Designing an antibody Fv against ribosomal protein uL11

The target is large ribosomal subunit protein uL11 from Leptospira interrogans serogroup Icterohaemorrhagiae serovar copenhageni.

Target sequence: MAAKKVVKQIKLQVEAGKANPAPPVGPALGQAGLNIMEFCKQFNERSKAQIGLKLPVVITVFSDRSFTFITKSPPAALLVKKAIGLETGSATPHTHKVGKITRKQLEEIAKTKMEDLNANDIDAAVNIIAGTCRSMGVTVEA

Starting heavy and light chains, each numbered sequentially: VH: QVQLVQSGAEVKKPGASVKVSCKAFGYIFTWFAIHWVRQAPGQGLEWVGWIDTNNGETNYAQKFQGRVTMTRDTSISTAYMELSRLRSDDTAVYYCARTSLSHTGLSIWGQGTMVTVSS VL: DIQMTQSPSSVSASVGDRVTIACRASESISSGLNWYQQRPGKAPQLLIYAASHLQSGVPSRFSGSGSGTDFTLTINSLQPEDFATYYCQQDSSERWTFGGGTKLEIK

The two are predicted to dock like this:
Amino acid sequence: MAAKKVVKQIKLQVEAGKANPAPPVGPALGQAGLNIMEFCKQFNERSKAQIGLKLPVVITVFSDRSFTFITKSPPAALLVKKAIGLETGSATPHTHKVGKITRKQLEEIAKTKMEDLNANDIDAAVNIIAGTCRSMGVTVEA
Amino acid sequence: QVQLVQSGAEVKKPGASVKVSCKAFGYIFTWFAIHWVRQAPGQGLEWVGWIDTNNGETNYAQKFQGRVTMTRDTSISTAYMELSRLRSDDTAVYYCARTSLSHTGLSIWGQGTMVTVSS
Amino acid sequence: DIQMTQSPSSVSASVGDRVTIACRASESISSGLNWYQQRPGKAPQLLIYAASHLQSGVPSRFSGSGSGTDFTLTINSLQPEDFATYYCQQDSSERWTFGGGTKLEIK
Repeated sequence: MAAKKVVKQIKLQVEAGKANPAPPVGPALGQAGLNIMEFCKQFNERSKAQIGLKLPVVITVFSDRSFTFITKSPPAALLVKKAIGLETGSATPHTHKVGKITRKQLEEIAKTKMEDLNANDIDAAVNIIAGTCRSMGVTVEA
Repeated sequence: QVQLVQSGAEVKKPGASVKVSCKAFGYIFTWFAIHWVRQAPGQGLEWVGWIDTNNGETNYAQKFQGRVTMTRDTSISTAYMELSRLRSDDTAVYYCARTSLSHTGLSIWGQGTMVTVSS
Repeated sequence: DIQMTQSPSSVSASVGDRVTIACRASESISSGLNWYQQRPGKAPQLLIYAASHLQSGVPSRFSGSGSGTDFTLTINSLQPEDFATYYCQQDSSERWTFGGGTKLEIK
């Protein structure tokens, strides 16, 4: 056998440290013939320190049924919710505000997102996250 | 900016203890564990352990079990590593470091704290 | 604990050369392998995570490959700032371990 070939990628969101065989993990990996428990063990160990974050995961499946995976930065909306303790956004964000976030909090989230992105413009990143806040009914304070 | 700032250099005698601090800036401290890594002069990197900054759970390298204690104070965004019963071979630079949101590679490092153990 | 073995322990090379550094794990770590660069007197800096993914801000002349137990860091077209010590590190198990390091020296 010369080299493994990639046969597919599986994209999931999994809570850090809490992967288990239940949906969505078990069905997705089982359909691809992967060892579900091996994935859960490795993901939980590698994400253990990030408890409380739901992480996007990309699993690369190879022709021999082995796999690798990476995690990606959570979406901005999820980070905003976590920072201010919000469970859901507003269905009518222009008329029903559901939370408040400070400029300092936005800057911290933006800096954290930029670590995972090859981006150098903090003001642009802050503006993008502020836009996310407006769309989910979160007011931005000074 | 995101950074970790450590306490200053320490000189200790064998048998003493040292406590190194690591203060986090520019990010939400409780979202990431703090790892401790040391490097003896002229030597490689050695993982000491980590602390979950939210709940205080720790995990230590086997070599340091019983001698190291990691704590944190979330009100001032500061992690601590205390190493007891110091020996001359504990002389090293001690780093704190943090992961990223998407992976466990140590992407943010403190400047290091030199701990010298000599009689 | 998982032992990480780097080879070679040192290598001499010239600006413009292509260099490869190997890292072997004592048991499978899938893709849970990170690479760090440490310049003299400085803290380590992350280069590669998850075996093959470039950290933000790292030049594209760095690449990582491998999975399971055998991993490689490759530096294409060495620059003067690349003369440093390189470490692999596994984060796939409960207790993390580093390789012994590879010192890259100017010829």

All structures and binding effects here are computed, not measured.

Would heavy Gly26Tyr in CDR-H1, with heavy Ile108Arg in CDR-H3, be a gain or a loss for binding? Neither, by prediction. The Fv cannot be placed reliably on the target before or after, so no contacts explain the tie. The starting design remains the running best.

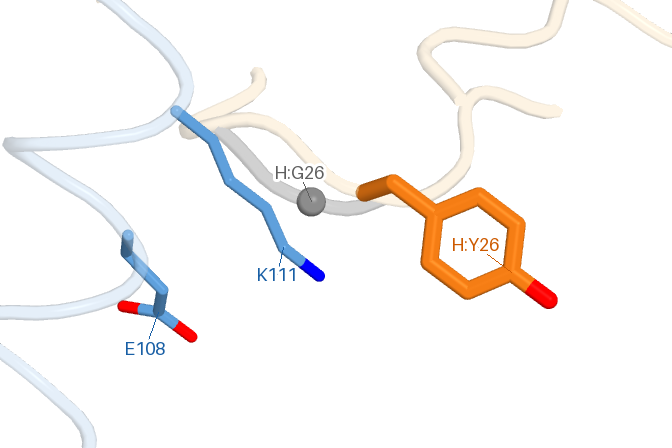
Heavy Gly26Tyr with target Glu108 and Lys111, the old side chain in gray, the new in orange and target residues in blue. Here and below, any dashes link polar atoms that lie close in one sampled model; the discussion ignores those that don't recur across predictions.

Does light Gly32Ala, in CDR-L1, make this binder stickier? No, it is predicted to be less sticky. An added methyl group restricts a backbone, but without a dependable pose the cause stays open. Glycine stays.

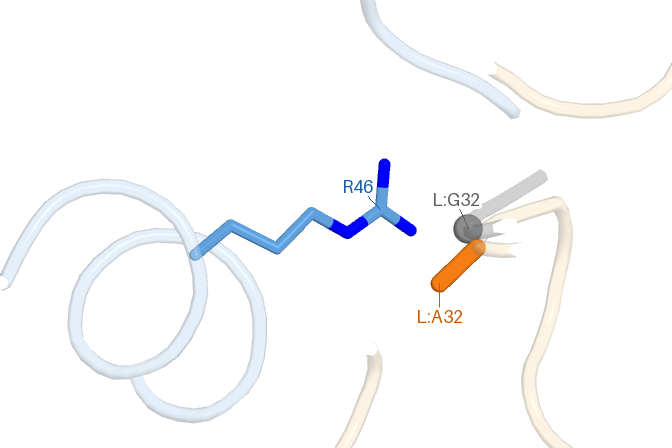
Light Gly32Ala with target Arg46.

Does heavy Ser102Lys, in CDR-H3, hurt binding? No, computed binding is essentially unchanged. The pose is too uncertain to assign the new positive charge a partner, and the substitution is not kept.

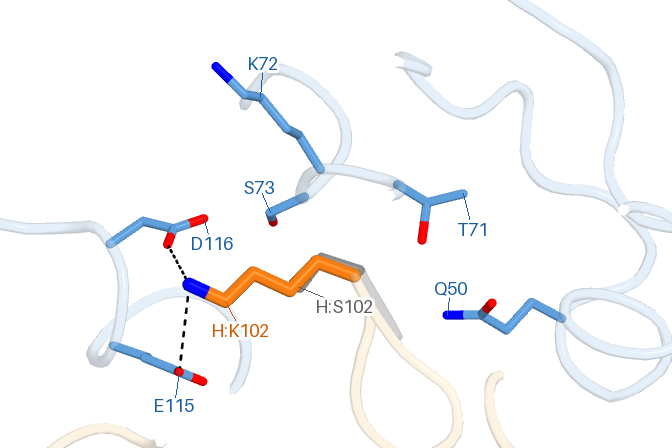
Heavy Ser102Lys with target Thr71, Lys72, Glu115 and Asp116.

Should we expect heavy Leu101Trp with heavy Ser102Thr to keep, gain or lose binding? It is predicted to lose binding, and is dropped. Both add bulk to CDR-H3, but we have no trustworthy contacts and cannot separate their effects.

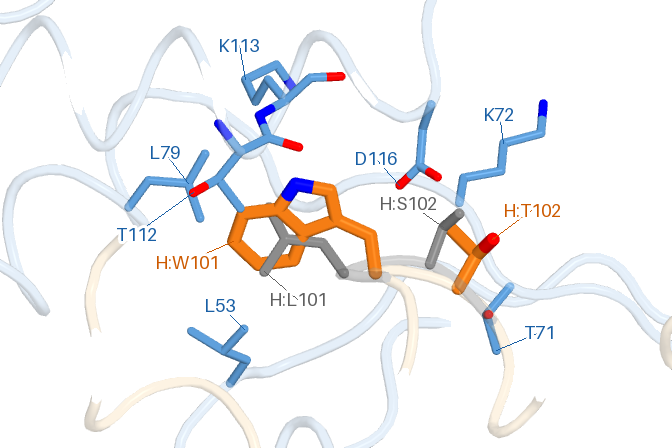
Heavy Leu101Trp and Ser102Thr with target Thr71, Leu79, Thr112 and Asp116.

Would we regret ordering heavy Trp31Tyr in CDR-H1 with light Ser30Phe in CDR-L1? Probably, since predicted binding gets worse. One loop gets a smaller aromatic side chain and the other gains a ring, but the unsettled pose cannot tell us which matters. Neither is kept.

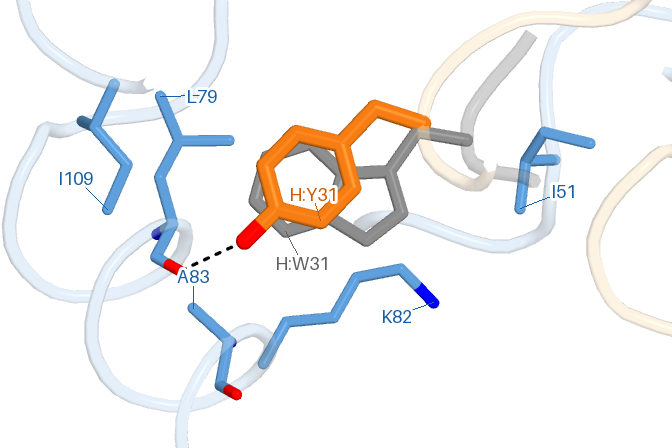
Heavy Trp31Tyr with target Leu79, Lys82 and Ala83.

Is heavy Ser102Gln going to bind worse? Yes, worse in the prediction. Glutamine offers CDR-H3 a longer polar side chain, though where it would reach is unclear. Serine stays.

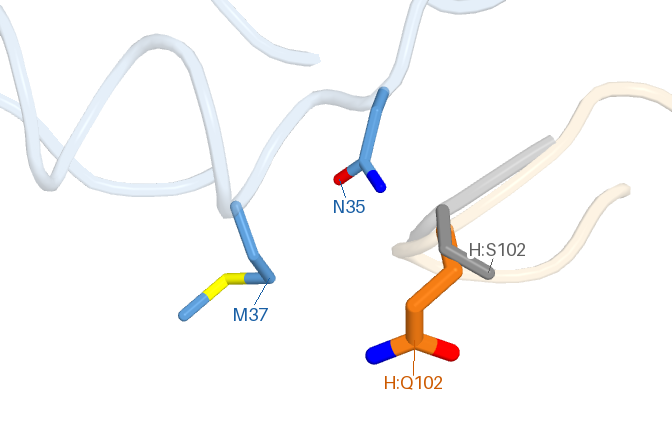
Heavy Ser102Gln with target Asn35 and Met37, the old binder laid onto the new pose.

Would heavy Ser102Leu be a gain or a loss? A predicted loss, so the starting design stands. Leucine gives up the hydroxyl for a hydrophobic group, again with no reliable pose. Size alone seems a poor explanation, since the long lysine is tolerated here.

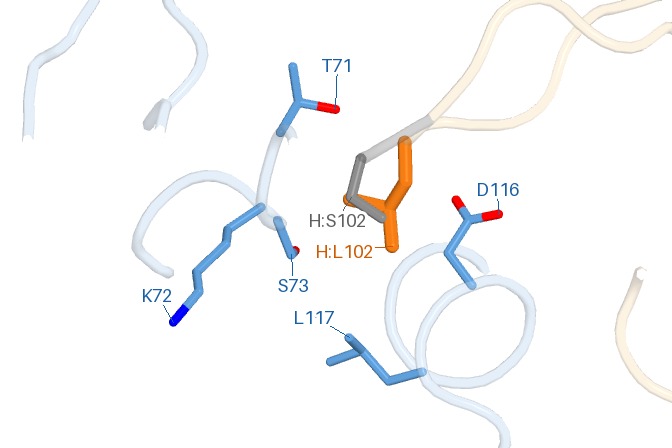
Heavy Ser102Leu with target Thr71, Lys72 and Asp116.

Do heavy His103Asn and Ser107Leu in CDR-H3, with light Ser30Gly in CDR-L1, make the binder stickier? Yes, far stickier by prediction, and all three enter the running best.

A credible pose now emerges where there was none. Heavy Leu107 rests against target Glu115, in a helix. Heavy Asn103 only grazes target Thr71 and Asp116, and light Gly30 just brushes target Gln42. Leucine may supply packing while the smaller residues make room, but this trial isolates none of them.

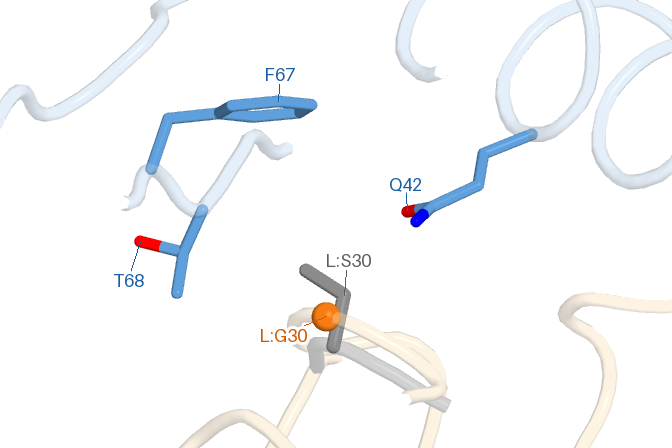
Light Ser30Gly with target Gln42, Phe67 and Thr68.

Do heavy Leu101Gln and Thr104Trp in CDR-H3, with light His53Phe in CDR-L2, hurt binding? Yes, predicted binding suffers greatly, and all are discarded.

In the running best, heavy Leu101 nestles among target Ser73, Pro74, Leu79, Thr112 and Lys113, its backbone hydrogen bonding to target Gln50. Heavy Thr104 lies against target Arg46, and light His53 against target Ile70. Afterward, no reliable pose remains. A polar glutamine may suit that partly hydrophobic pocket poorly, or tryptophan may crowd the interface, but the blame cannot be divided among the three.

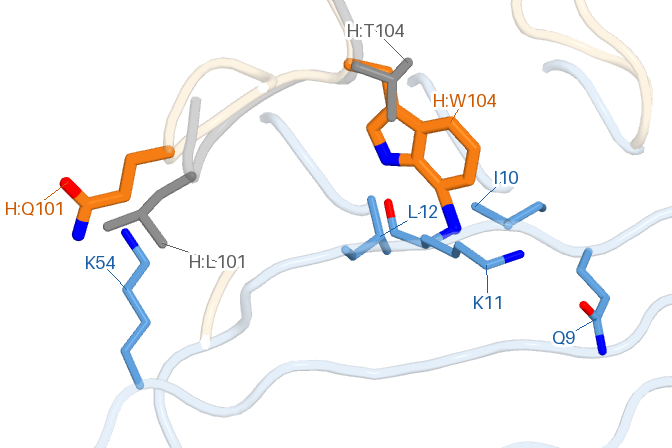
Heavy Leu101Gln and Thr104Trp with target Gln9, Ile10, Lys11, Leu12 and Lys54, the old binder laid onto the new pose.

Is light Glu94Arg, in CDR-L3, expected to keep, gain or lose binding? It is expected to keep it. The glutamate sits near the like charge of target Glu45. Arginine makes a backbone hydrogen bond to that residue but approaches the positive target Lys48, so one repulsion may simply replace another. The running best is unchanged.

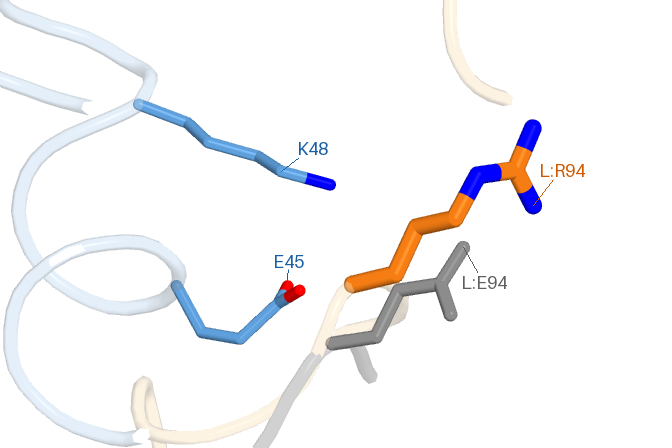
Light Glu94Arg with target Glu45 and Lys48.

Is light Ser31Leu, in CDR-L1, something we would regret ordering? Not really, as modelled binding is about the same. Serine hydrogen bonds to target Arg46 and the backbone of target Phe69, and touches target Thr68. Leucine keeps only the Thr68 contact. Those bonds may be dispensable, or offset by shifting heavy chain contacts. Serine is retained.

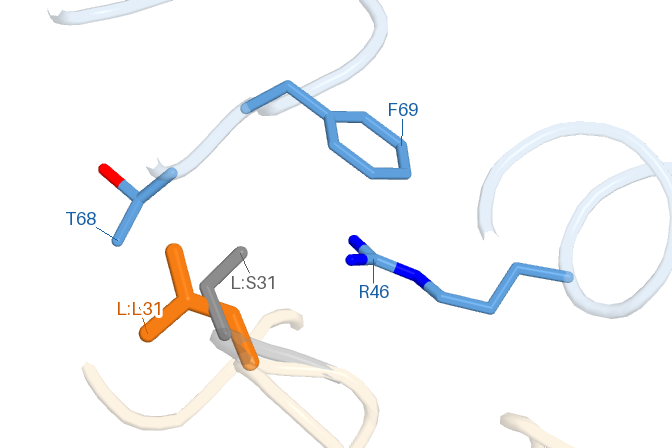
Light Ser31Leu with target Arg46, Thr68 and Phe69.

Is light Gly30Glu with light Ser31Val going to bind worse? Yes, computed binding is worse, and neither is kept. Light Glu30 turns a glancing contact with target Gln42 into packing and a hydrogen bond, but brings its charge near target Glu38. Light Val31 loses the same hydrogen bonds as the tolerated leucine. That makes repulsion a plausible cause, although valine's branched shape could also matter.

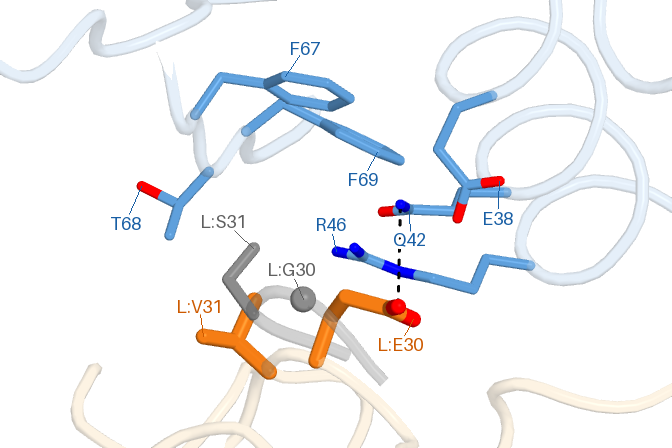
Light Gly30Glu and Ser31Val with target Glu38, Gln42, Arg46 and Thr68.

Would heavy Ile28Phe in CDR-H1, with heavy Asp52Tyr in CDR-H2, be a gain or a loss? A predicted gain, and both join the running best.

Heavy Ile28 reaches only target Glu108, whereas phenylalanine spreads across target Ala83, Gln105, Glu108 and Ile109, all in helices. Heavy Asp52 has no steady partner, whereas tyrosine settles against target Ala49 in a loop. Broader packing seems to outweigh a lost salt bridge between light Asp91 and target Arg46, though neither ring can be credited alone.

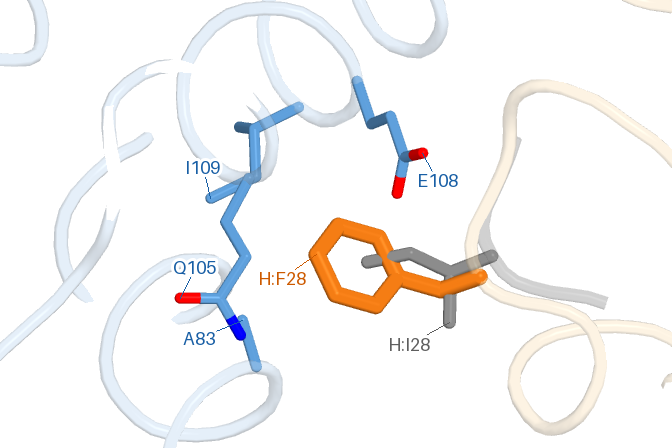
Heavy Ile28Phe with target Ala83, Gln105, Glu108 and Ile109.

Does heavy Ser100Tyr, in CDR-H3, make the binder stickier? Yes, slightly stickier by prediction, and it is carried forward. Serine's hydrogen bond to target Asp116 gives way to packing against target Glu115. Nearby, heavy Ser102 gains contact with target Thr71, and heavy Asn103 hydrogen bonds to that residue's backbone. Other contacts are lost, including a bond from light Gln55 to the backbone of target Glu115, which may explain the small margin.

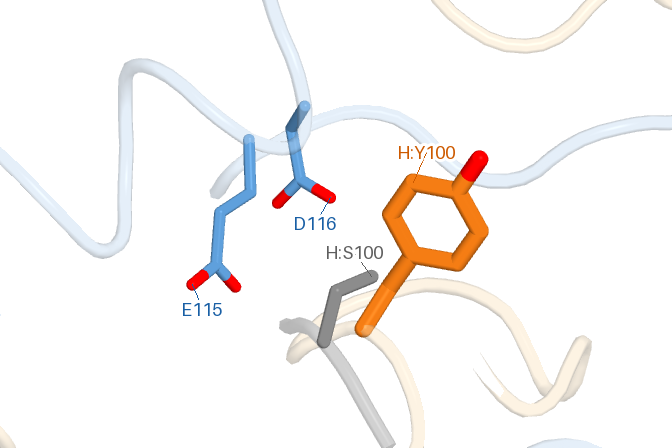
Heavy Ser100Tyr with target Glu115 and Asp116.

Do heavy Thr104Pro in CDR-H3 and light Ser31Ile in CDR-L1 hurt binding? No, predicted binding hardly moves. Proline lies against target Arg46 as threonine does, and isoleucine trades a hydrogen bond to the backbone of target Phe69 for packing against that residue. The light Asp91 salt bridge returns, while heavy Ser102 loses its bond to target Asp116. The exchanges appear to cancel, and the running best stands.

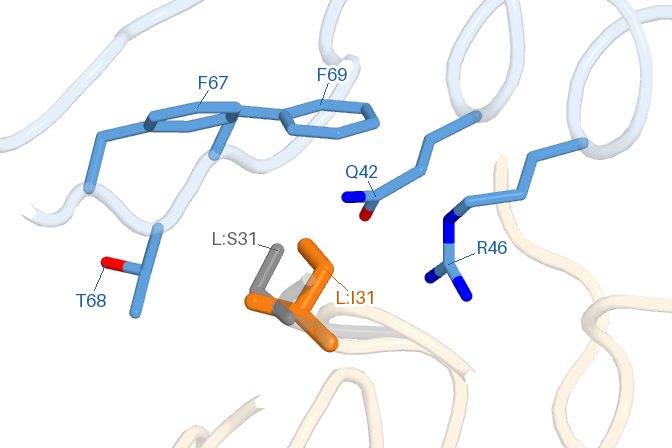
Light Ser31Ile with target Gln42, Arg46, Thr68 and Phe69.

Should light Gly32Asn, in CDR-L1, keep, gain or lose binding? It is predicted to lose binding, and is set aside. Glycine only skims target Gln42 and Arg46, while asparagine hydrogen bonds to Arg46, so the local contacts do not explain the loss. Since alanine also fares worse here, the loop may need glycine's small size or flexibility.

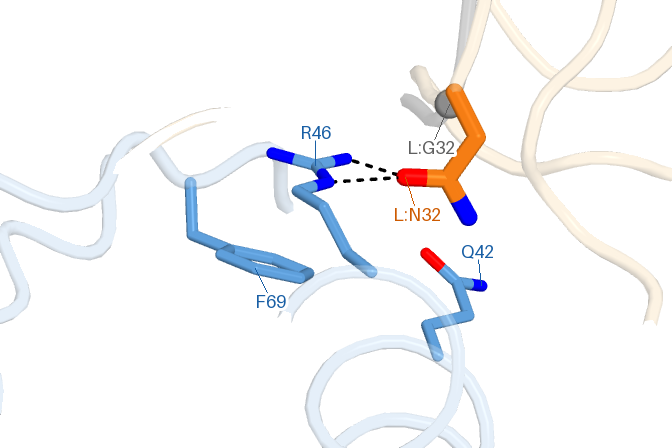
Light Gly32Asn with target Gln42, Arg46 and Phe69.

The best design overall carries heavy Ile28Phe, Asp52Tyr, Ser100Tyr, His103Asn and Ser107Leu, with light Ser30Gly. It is predicted to bind far better than the starting design, with moderate confidence in the modelled interface.

Final sequences: VH: QVQLVQSGAEVKKPGASVKVSCKAFGYFFTWFAIHWVRQAPGQGLEWVGWIYTNNGETNYAQKFQGRVTMTRDTSISTAYMELSRLRSDDTAVYYCARTYLSNTGLLIWGQGTMVTVSS VL: DIQMTQSPSSVSASVGDRVTIACRASESIGSGLNWYQQRPGKAPQLLIYAASHLQSGVPSRFSGSGSGTDFTLTINSLQPEDFATYYCQQDSSERWTFGGGTKLEIK

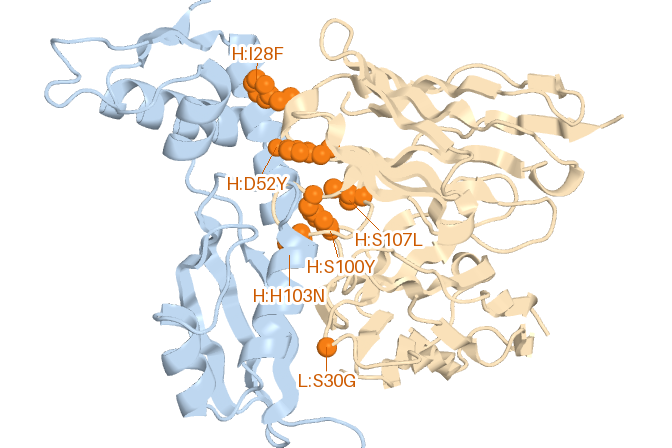
The whole final complex, with the target pale blue, the binder pale orange and side chains that differ from the start as orange spheres.

What, then, does this target want from a binder? The predictions favor aromatic and hydrophobic side chains against its helices: heavy Phe28 by target Ala83 and Ile109, heavy Trp31 and Leu101 by target Leu79, and heavy Tyr100 and Leu107 by target Glu115, which also forms a salt bridge with heavy Arg98. Heavy Tyr52 adds a ring against the target loop at Ala49. Along the target strand at Thr71 and Lys72, they favor small hydrogen bonding residues, heavy Ser102 and Asn103. Several of these preferences rest on grouped substitutions or modelled contacts alone.

In the light chain, the predictions favor glycine at 30 and 32 and tolerate serine, leucine or isoleucine at 31, while reversing the charge at 94 brings nothing. They disfavor glutamine or leucine at heavy 102, at least in the starting design. More tentatively, they advise against an acidic residue near target Glu38, and against combining a polar heavy 101 with a bulky heavy 104.